# Ranking minibinder variants against a molybdopterin synthase subunit

The target is the molybdopterin synthase sulfur carrier subunit from Pseudomonadota.

Target sequence: MFDSPVVSVHIPQALRSFAGGQHEIMASGDTVGEVLEAVGHEYPAIRSHLMSAEGDLQAGVAVFLGPRSIREMQGLATPIELAETLSIVPIGAV

Starting binder sequence: SRGYRERLRRADTPTEMPLIVLELLERHPEDVIELTRAFLDWVEEQGFTEEEARFALERFDEILEFLYAVYGRRVDRAIEINEEFRRRFDQ

This is the structural model for those sequences.
Amino acid sequence: MFDSPVVSVHIPQALRSFAGGQHEIMASGDTVGEVLEAVGHEYPAIRSHLMSAEGDLQAGVAVFLGPRSIREMQGLATPIELAETLSIVPIGAV
Amino acid sequence: SRGYRERLRRADTPTEMPLIVLELLERHPEDVIELTRAFLDWVEEQGFTEEEARFALERFDEILEFLYAVYGRRVDRAIEINEEFRRRFDQ
């Protein structure tokens, strides 16, 4: 494997203006955390809404790989193995 | 019915609603229409301030949009019901 998997990342309405209005963007990474870091690198305004300074998910968002919450999997270390959608869902104030 | 109205009534504030709804829909996505109706009844029953109700409605709208991204047209009816309520709320 020379390249990490590429996933479609669903951008919630609350954050969409920070991603040029896009509903979905493509990002790559071997884990959910790496994919979210790639999104944050390309769209810096989104990063602070997704991650704390300590590298944890912000309490105001939930993240799903397909229909499954990563909280019930391996969190940010959840591997990207299938071409599924990664969804960011605001649950608190953003 | 899995008692969605009762589950929501245990949430005293709109900030608890998104996690309750996501947990229920993760297990039973087929119930999205019933849960949408229960959620809207809950908003009307709780006596929320306008700001609290708006927060709850906006977060539920985000949840429906997430479900649409995953399940597609299966959630169209729930989206329509929520949008109709939102329009009346904003009048």

All structures and outcomes here are computational predictions about the binding interface, not measurements.

## Candidate 1

Problem: In the starting binder, our first working design, Glu62 lies against target Pro12, Gln13 and Pro90 and hydrogen-bonds to the backbone of Gln13 and Ala14. Binder Val70 touches target Gly66 and Pro67. How do E62I and V70L fare together?

Solution: The candidate ranks far lower, with no reliable placement on the target. Isoleucine cannot make glutamate's hydrogen bonds, a plausible cause, though V70L may contribute.

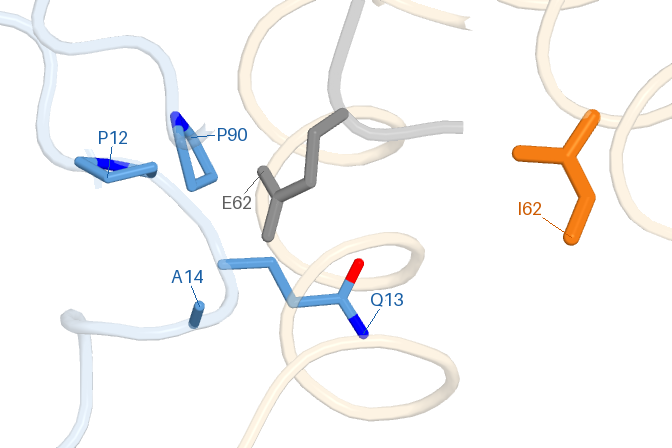
E62I beside target Pro12, Gln13, Ala14 and Pro90, with the old side chain gray, the new one orange and target residues blue. Each close-up shows one of several predicted models, with close polar atoms joined by dashes; some don't hold up in repeat predictions, and the text doesn't count them.

## Candidate 2

Problem: Binder Arg59 rests on target Pro90 and Ile91 and hydrogen-bonds to the Gly92 backbone. What does R59Q do?

Solution: It is predicted to be strongly deleterious, leaving the binder's position uncertain. Glutamine can donate hydrogen bonds, but is probably too short to reproduce arginine's packing and reach.

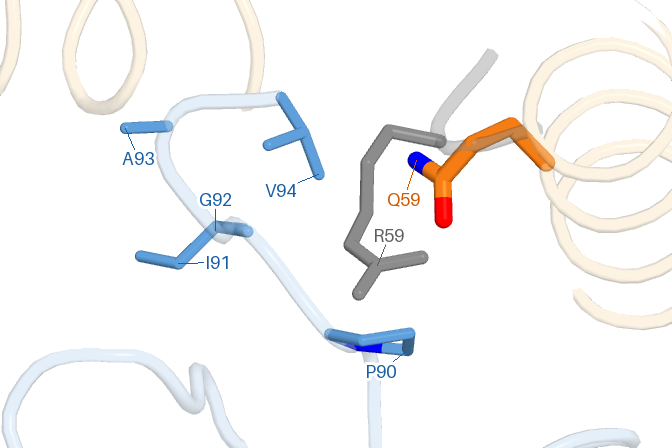
R59Q with target residues Pro90 through Val94.

## Candidate 3

Problem: L22F, E62Y and E65R change three binder residues: Leu22, which touches target Phe64; the backbone-bonding Glu62; and Glu65, which contacts target His10 and forms a salt bridge with Arg16. What follows?

Solution: The trio ranks much lower, and no credible complex emerges. The aromatic rings may crowd the interface, and Arg65 could repel target Arg16, but these effects cannot be separated.

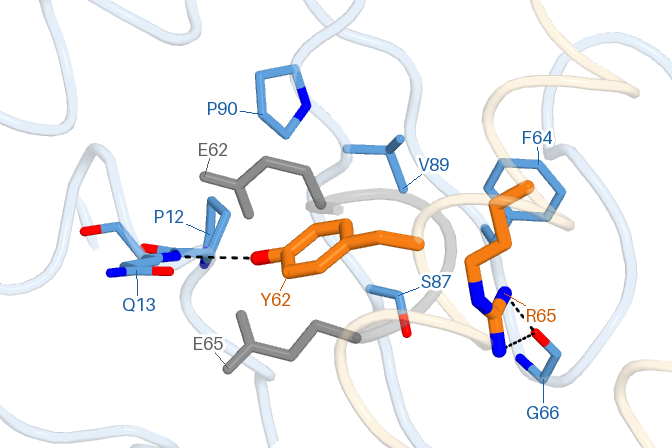
E62Y and E65R with target residues including Pro12, Gln13, Phe64 and Pro90.

## Candidate 4

Problem: Binder Phe55 leans on target Gly92, in the loop that binder Arg59 also holds. Where does F55T with R59G rank?

Solution: Far below the working design, without a dependable binding mode. Both mutations shrink side chains, which probably leaves that target loop unsupported.

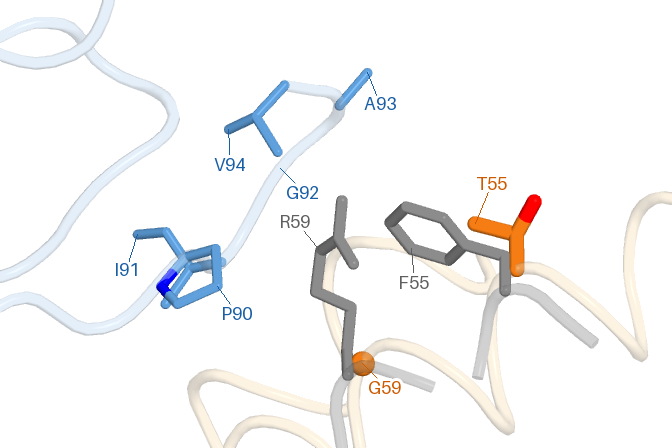
R59G and F55T with target residues Pro90 through Val94.

## Candidate 5

Problem: Pro18, in the binder's second helix, touches target Ile91. What is the effect of P18I?

Solution: It is predicted to be neutral and is not kept. Ile18 still touches target Ile91, and binder Thr15 gains a hydrogen bond to that residue's backbone. Either nonpolar side chain seems adequate here.

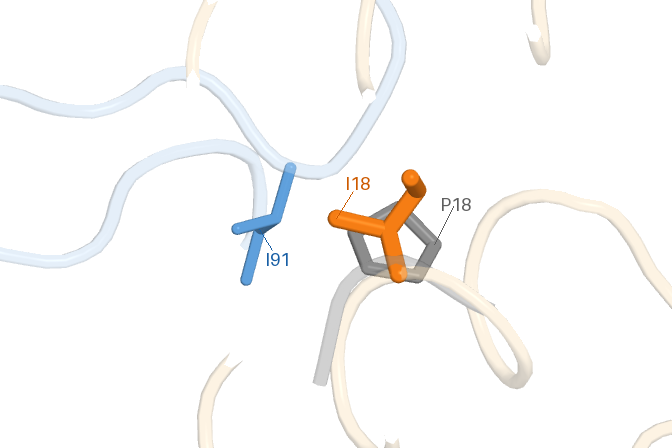
P18I beside target Ile91.

## Candidate 6

Problem: R59M replaces the binder arginine bonded to target Gly92, while D61S replaces an aspartate that only grazes target Gln13. How does the pair compare?

Solution: It ranks far lower, with no trustworthy docking. Methionine is long but cannot donate arginine's hydrogen bond. That loss is a likely cause, although D61S is not tested alone.

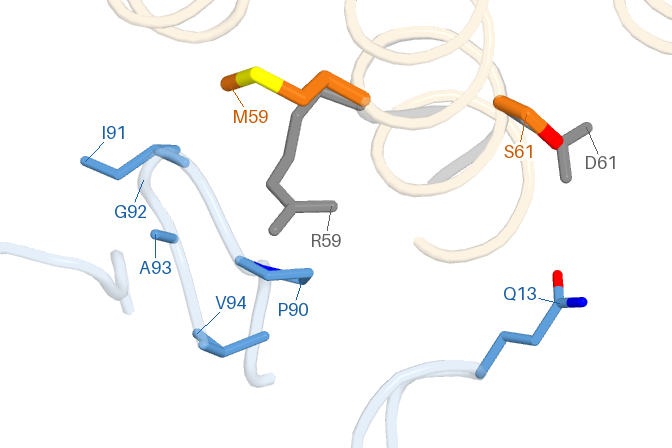
R59M and D61S with target Gln13 and Pro90 through Val94.

## Candidate 7

Problem: Phe55, Arg59 and Glu62, along the binder's fourth helix, together contact target Pro90 to Gly92 and Pro12 to Ala14. What happens with F55I, R59I and E62V?

Solution: The set is predicted to be highly deleterious, and the complex is unresolved. These branched, nonpolar side chains cannot hydrogen-bond to either loop, which presumably outweighs any packing they offer.

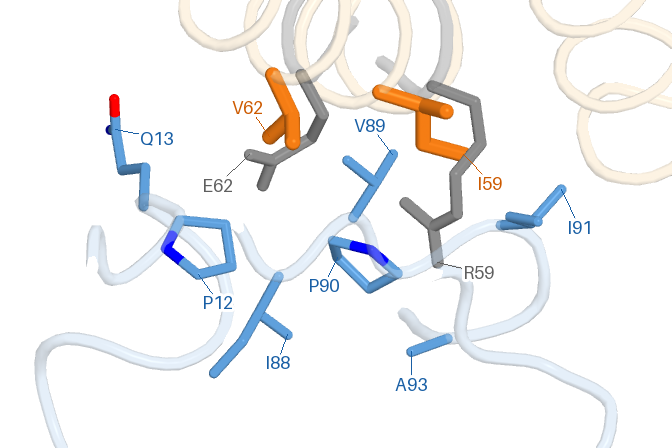
E62V and R59I with target residues including Pro12, Gln13, Pro90 and Ile91.

## Candidate 8

Problem: Binder Leu22 meets target Phe64. Binder Glu26 hydrogen-bonds to the backbone of target Ser69, near the like-charged Glu72. How do L22G and E26D perform?

Solution: They rank much lower, giving no convincing arrangement. Glycine removes a hydrophobic contact and may loosen the helix, while aspartate may fall short of target Ser69.

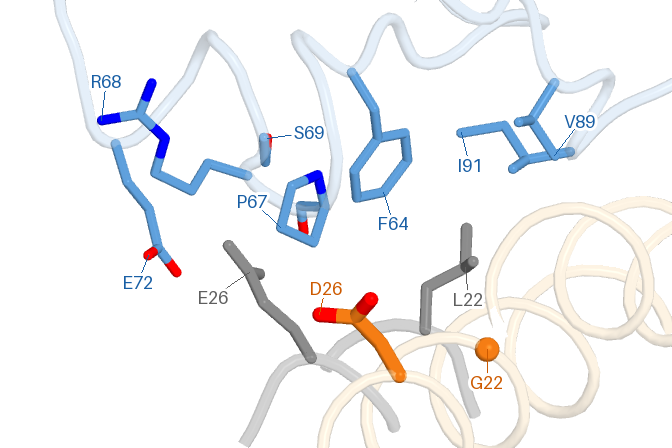
E26D and L22G with target residues including Phe64, Ser69 and Glu72.

## Candidate 9

Problem: L22I reshapes the binder side chain on target Phe64, and D61G removes one that brushes target Gln13. What is the result?

Solution: The candidate falls far down the ranking and cannot be placed with confidence. Isoleucine's branching may fit poorly, or glycine may destabilize the fourth helix.

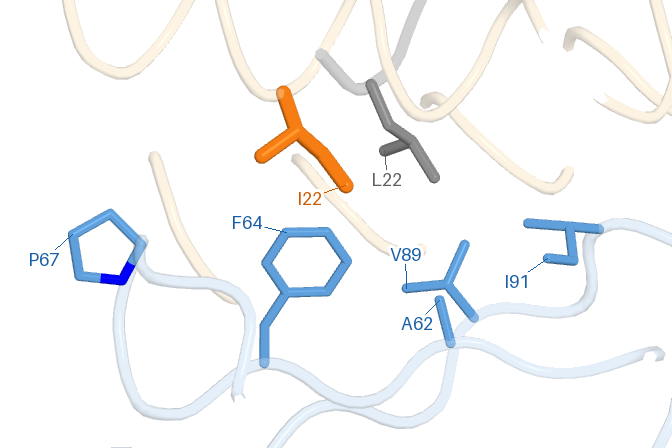
L22I with target Ala62, Phe64, Pro67, Val89 and Ile91.

## Candidate 10

Problem: Binder Pro18 and Leu19 both touch target Ile91, whereas binder Met17 has no consistent target contact. What do M17L, P18I and L19R do together?

Solution: They rank higher, and this becomes the working design. Ile18 keeps the contact with target Ile91, but neither Leu17 nor Arg19 steadily engages the target. Binder Glu26 gains packing against target Phe64, and binder Ala69 loses its contact with target His10. These contacts do not clearly explain the gain. Since P18I alone is neutral, the other mutations or the combination probably matter.

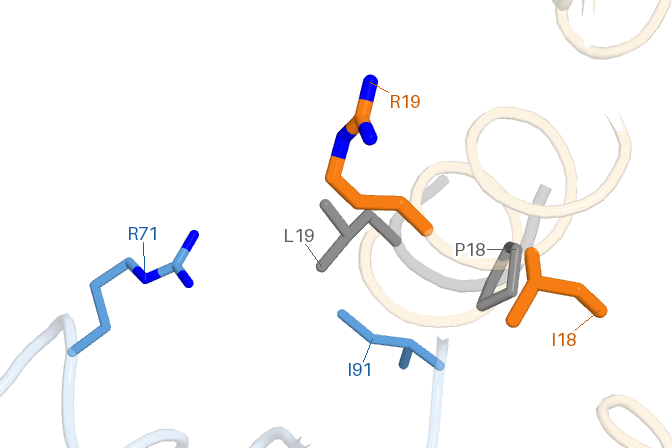
P18I and L19R with target Arg71 and Ile91.

## Candidate 11

Problem: L22W puts tryptophan in place of the binder leucine against target Phe64. How does it rank?

Solution: Far lower than the new working design, with no well-defined binding position. The ring is probably too bulky. With the earlier phenylalanine, glycine and isoleucine candidates, this suggests a preference for leucine's shape, though only tryptophan is tested alone.

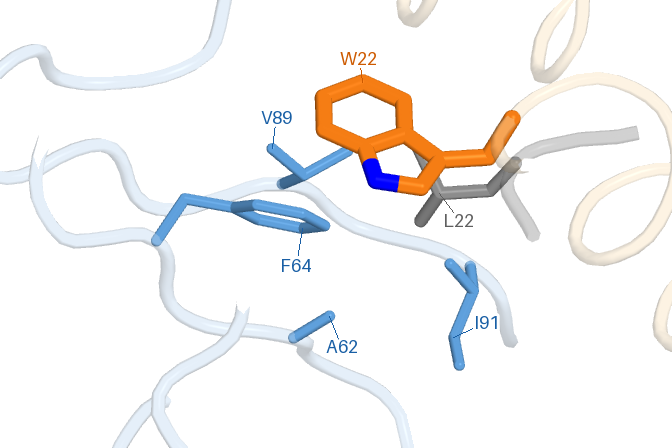
L22W with target Ala62, Phe64, Val89 and Ile91.

## Candidate 12

Problem: Binder Glu62 accepts hydrogen bonds from the backbone of target Gln13 and Ala14. What comes of E62H?

Solution: The mutation is predicted to be strongly deleterious. The binder sits differently, and His62 has no lasting target contact. A histidine ring probably cannot match a carboxylate's hold on neighboring backbone NH groups.

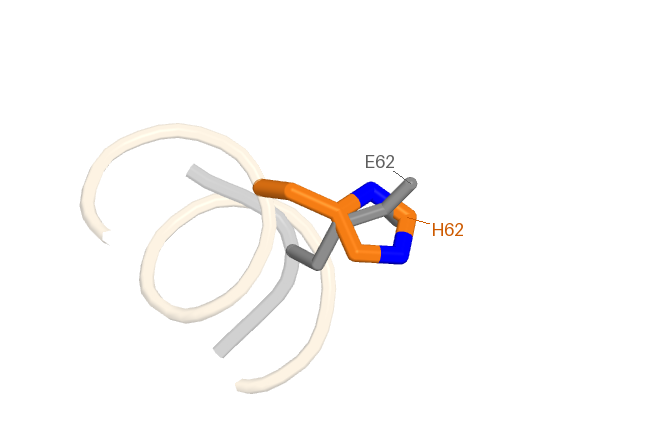
Close-up of E62H on the binder.

## Candidate 13

Problem: Binder Thr15 makes only glancing contact with target Ile91 and Gly92. What effect does T15S have?

Solution: It ranks far lower, and no reliable complex is predicted. Serine keeps the hydroxyl and loses only a methyl group, so the contacts do not explain a drop this large.

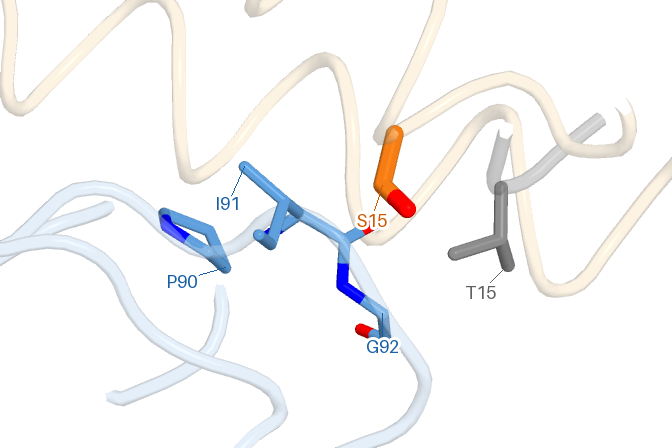
T15S with target Pro90, Ile91 and Gly92.

## Candidate 14

Problem: E62D shortens the binder side chain that lies against target Pro12, Gln13 and Pro90 and bonds to the Gln13 and Ala14 backbone. How does it fare?

Solution: It is predicted to be beneficial and joins the working design. Asp62 retains the same packing partners and hydrogen bonds. Unlike isoleucine, tyrosine, valine or histidine, it preserves the carboxylate, and its shorter chain may lose less freedom on binding.

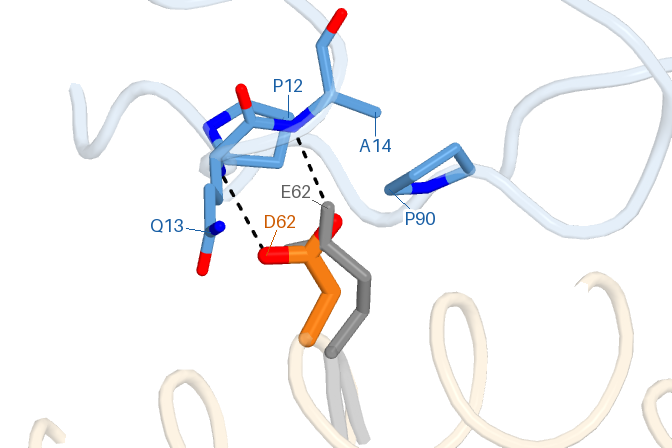
E62D with target Pro12, Gln13, Ala14 and Pro90.

## Candidate 15

Problem: Neither Trp42, in the binder's third helix, nor Ala69, in its fourth, steadily touches the target in the working design. What happens with W42I and A69I?

Solution: The pair ranks higher and is carried forward. Ile69 reaches target His10 and Thr85, while Ile42 makes no steady contact. Packing is lost between binder Leu22 and target Val89, and between binder Glu26 and target Ser69. Ile69 plausibly fills space that alanine leaves open, but W42I may also contribute.

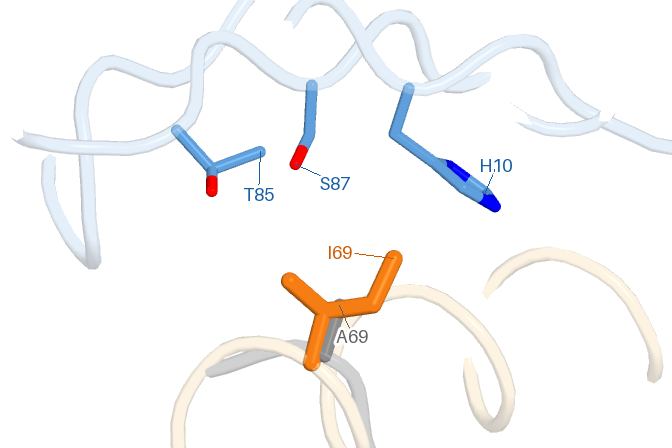
A69I with target His10, Thr85 and Ser87.

## Candidate 16

Problem: Binder Ile63 only skims target Val89. Where does I63S rank?

Solution: Much lower, with the binder's placement in doubt. So light a contact hardly explains this. Isoleucine may instead support the binder's own hydrophobic packing, which a small polar serine could disrupt.

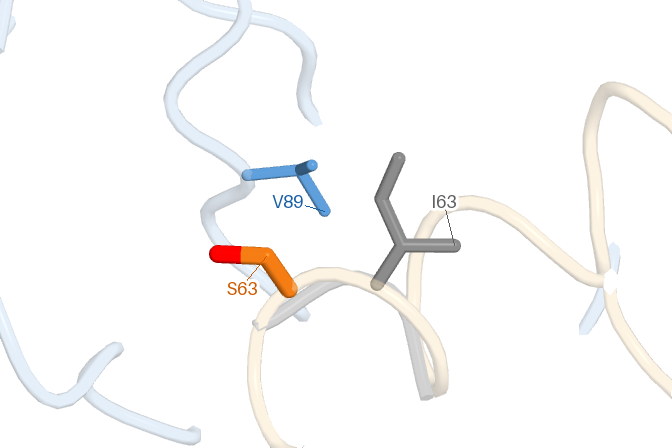
I63S beside target Val89.

## The final design

Candidate 15 is the best overall and ranks far higher than the start. It carries M17L, P18I, L19R, W42I, E62D and A69I.

Final sequence: SRGYRERLRRADTPTELIRIVLELLERHPEDVIELTRAFLDIVEEQGFTEEEARFALERFDDILEFLYIVYGRRVDRAIEINEEFRRRFDQ

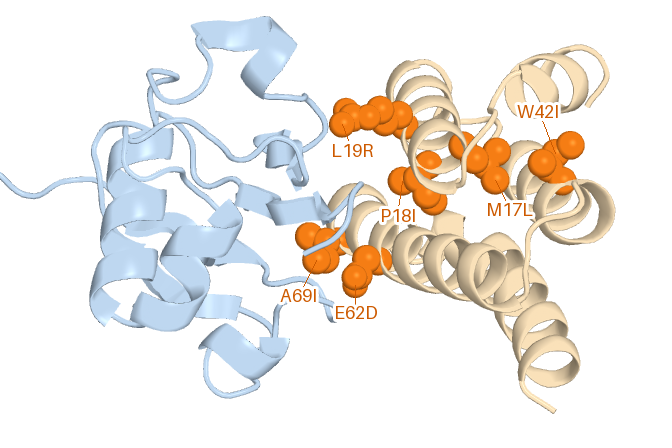
The final complex, with the target pale blue, the binder pale orange and side chains that differ from the start as orange spheres.

## What this target wants

The predictions favor two polar anchors on the binder's fourth helix: Arg59, reaching the backbone of target Gly92, and a carboxylate at position 62, preferably aspartate, for the backbone of target Gln13 and Ala14.

Around these, they favor well-fitted nonpolar side chains: binder Leu22 on target Phe64, isoleucine or proline at binder position 18 on target Ile91, and probably binder Ile69 on target His10 and Thr85. The best design also keeps binder Phe55, Phe66 and Val70 for packing, Glu26 bonded to target Ser69, and Glu65 paired with target Arg16 and His10, though none is tested alone.

The predictions disfavor replacing either anchor's charged group and putting a bulky ring at binder position 22. They also disfavor serine in place of binder Thr15 or Ile63, even though both touch the target only lightly.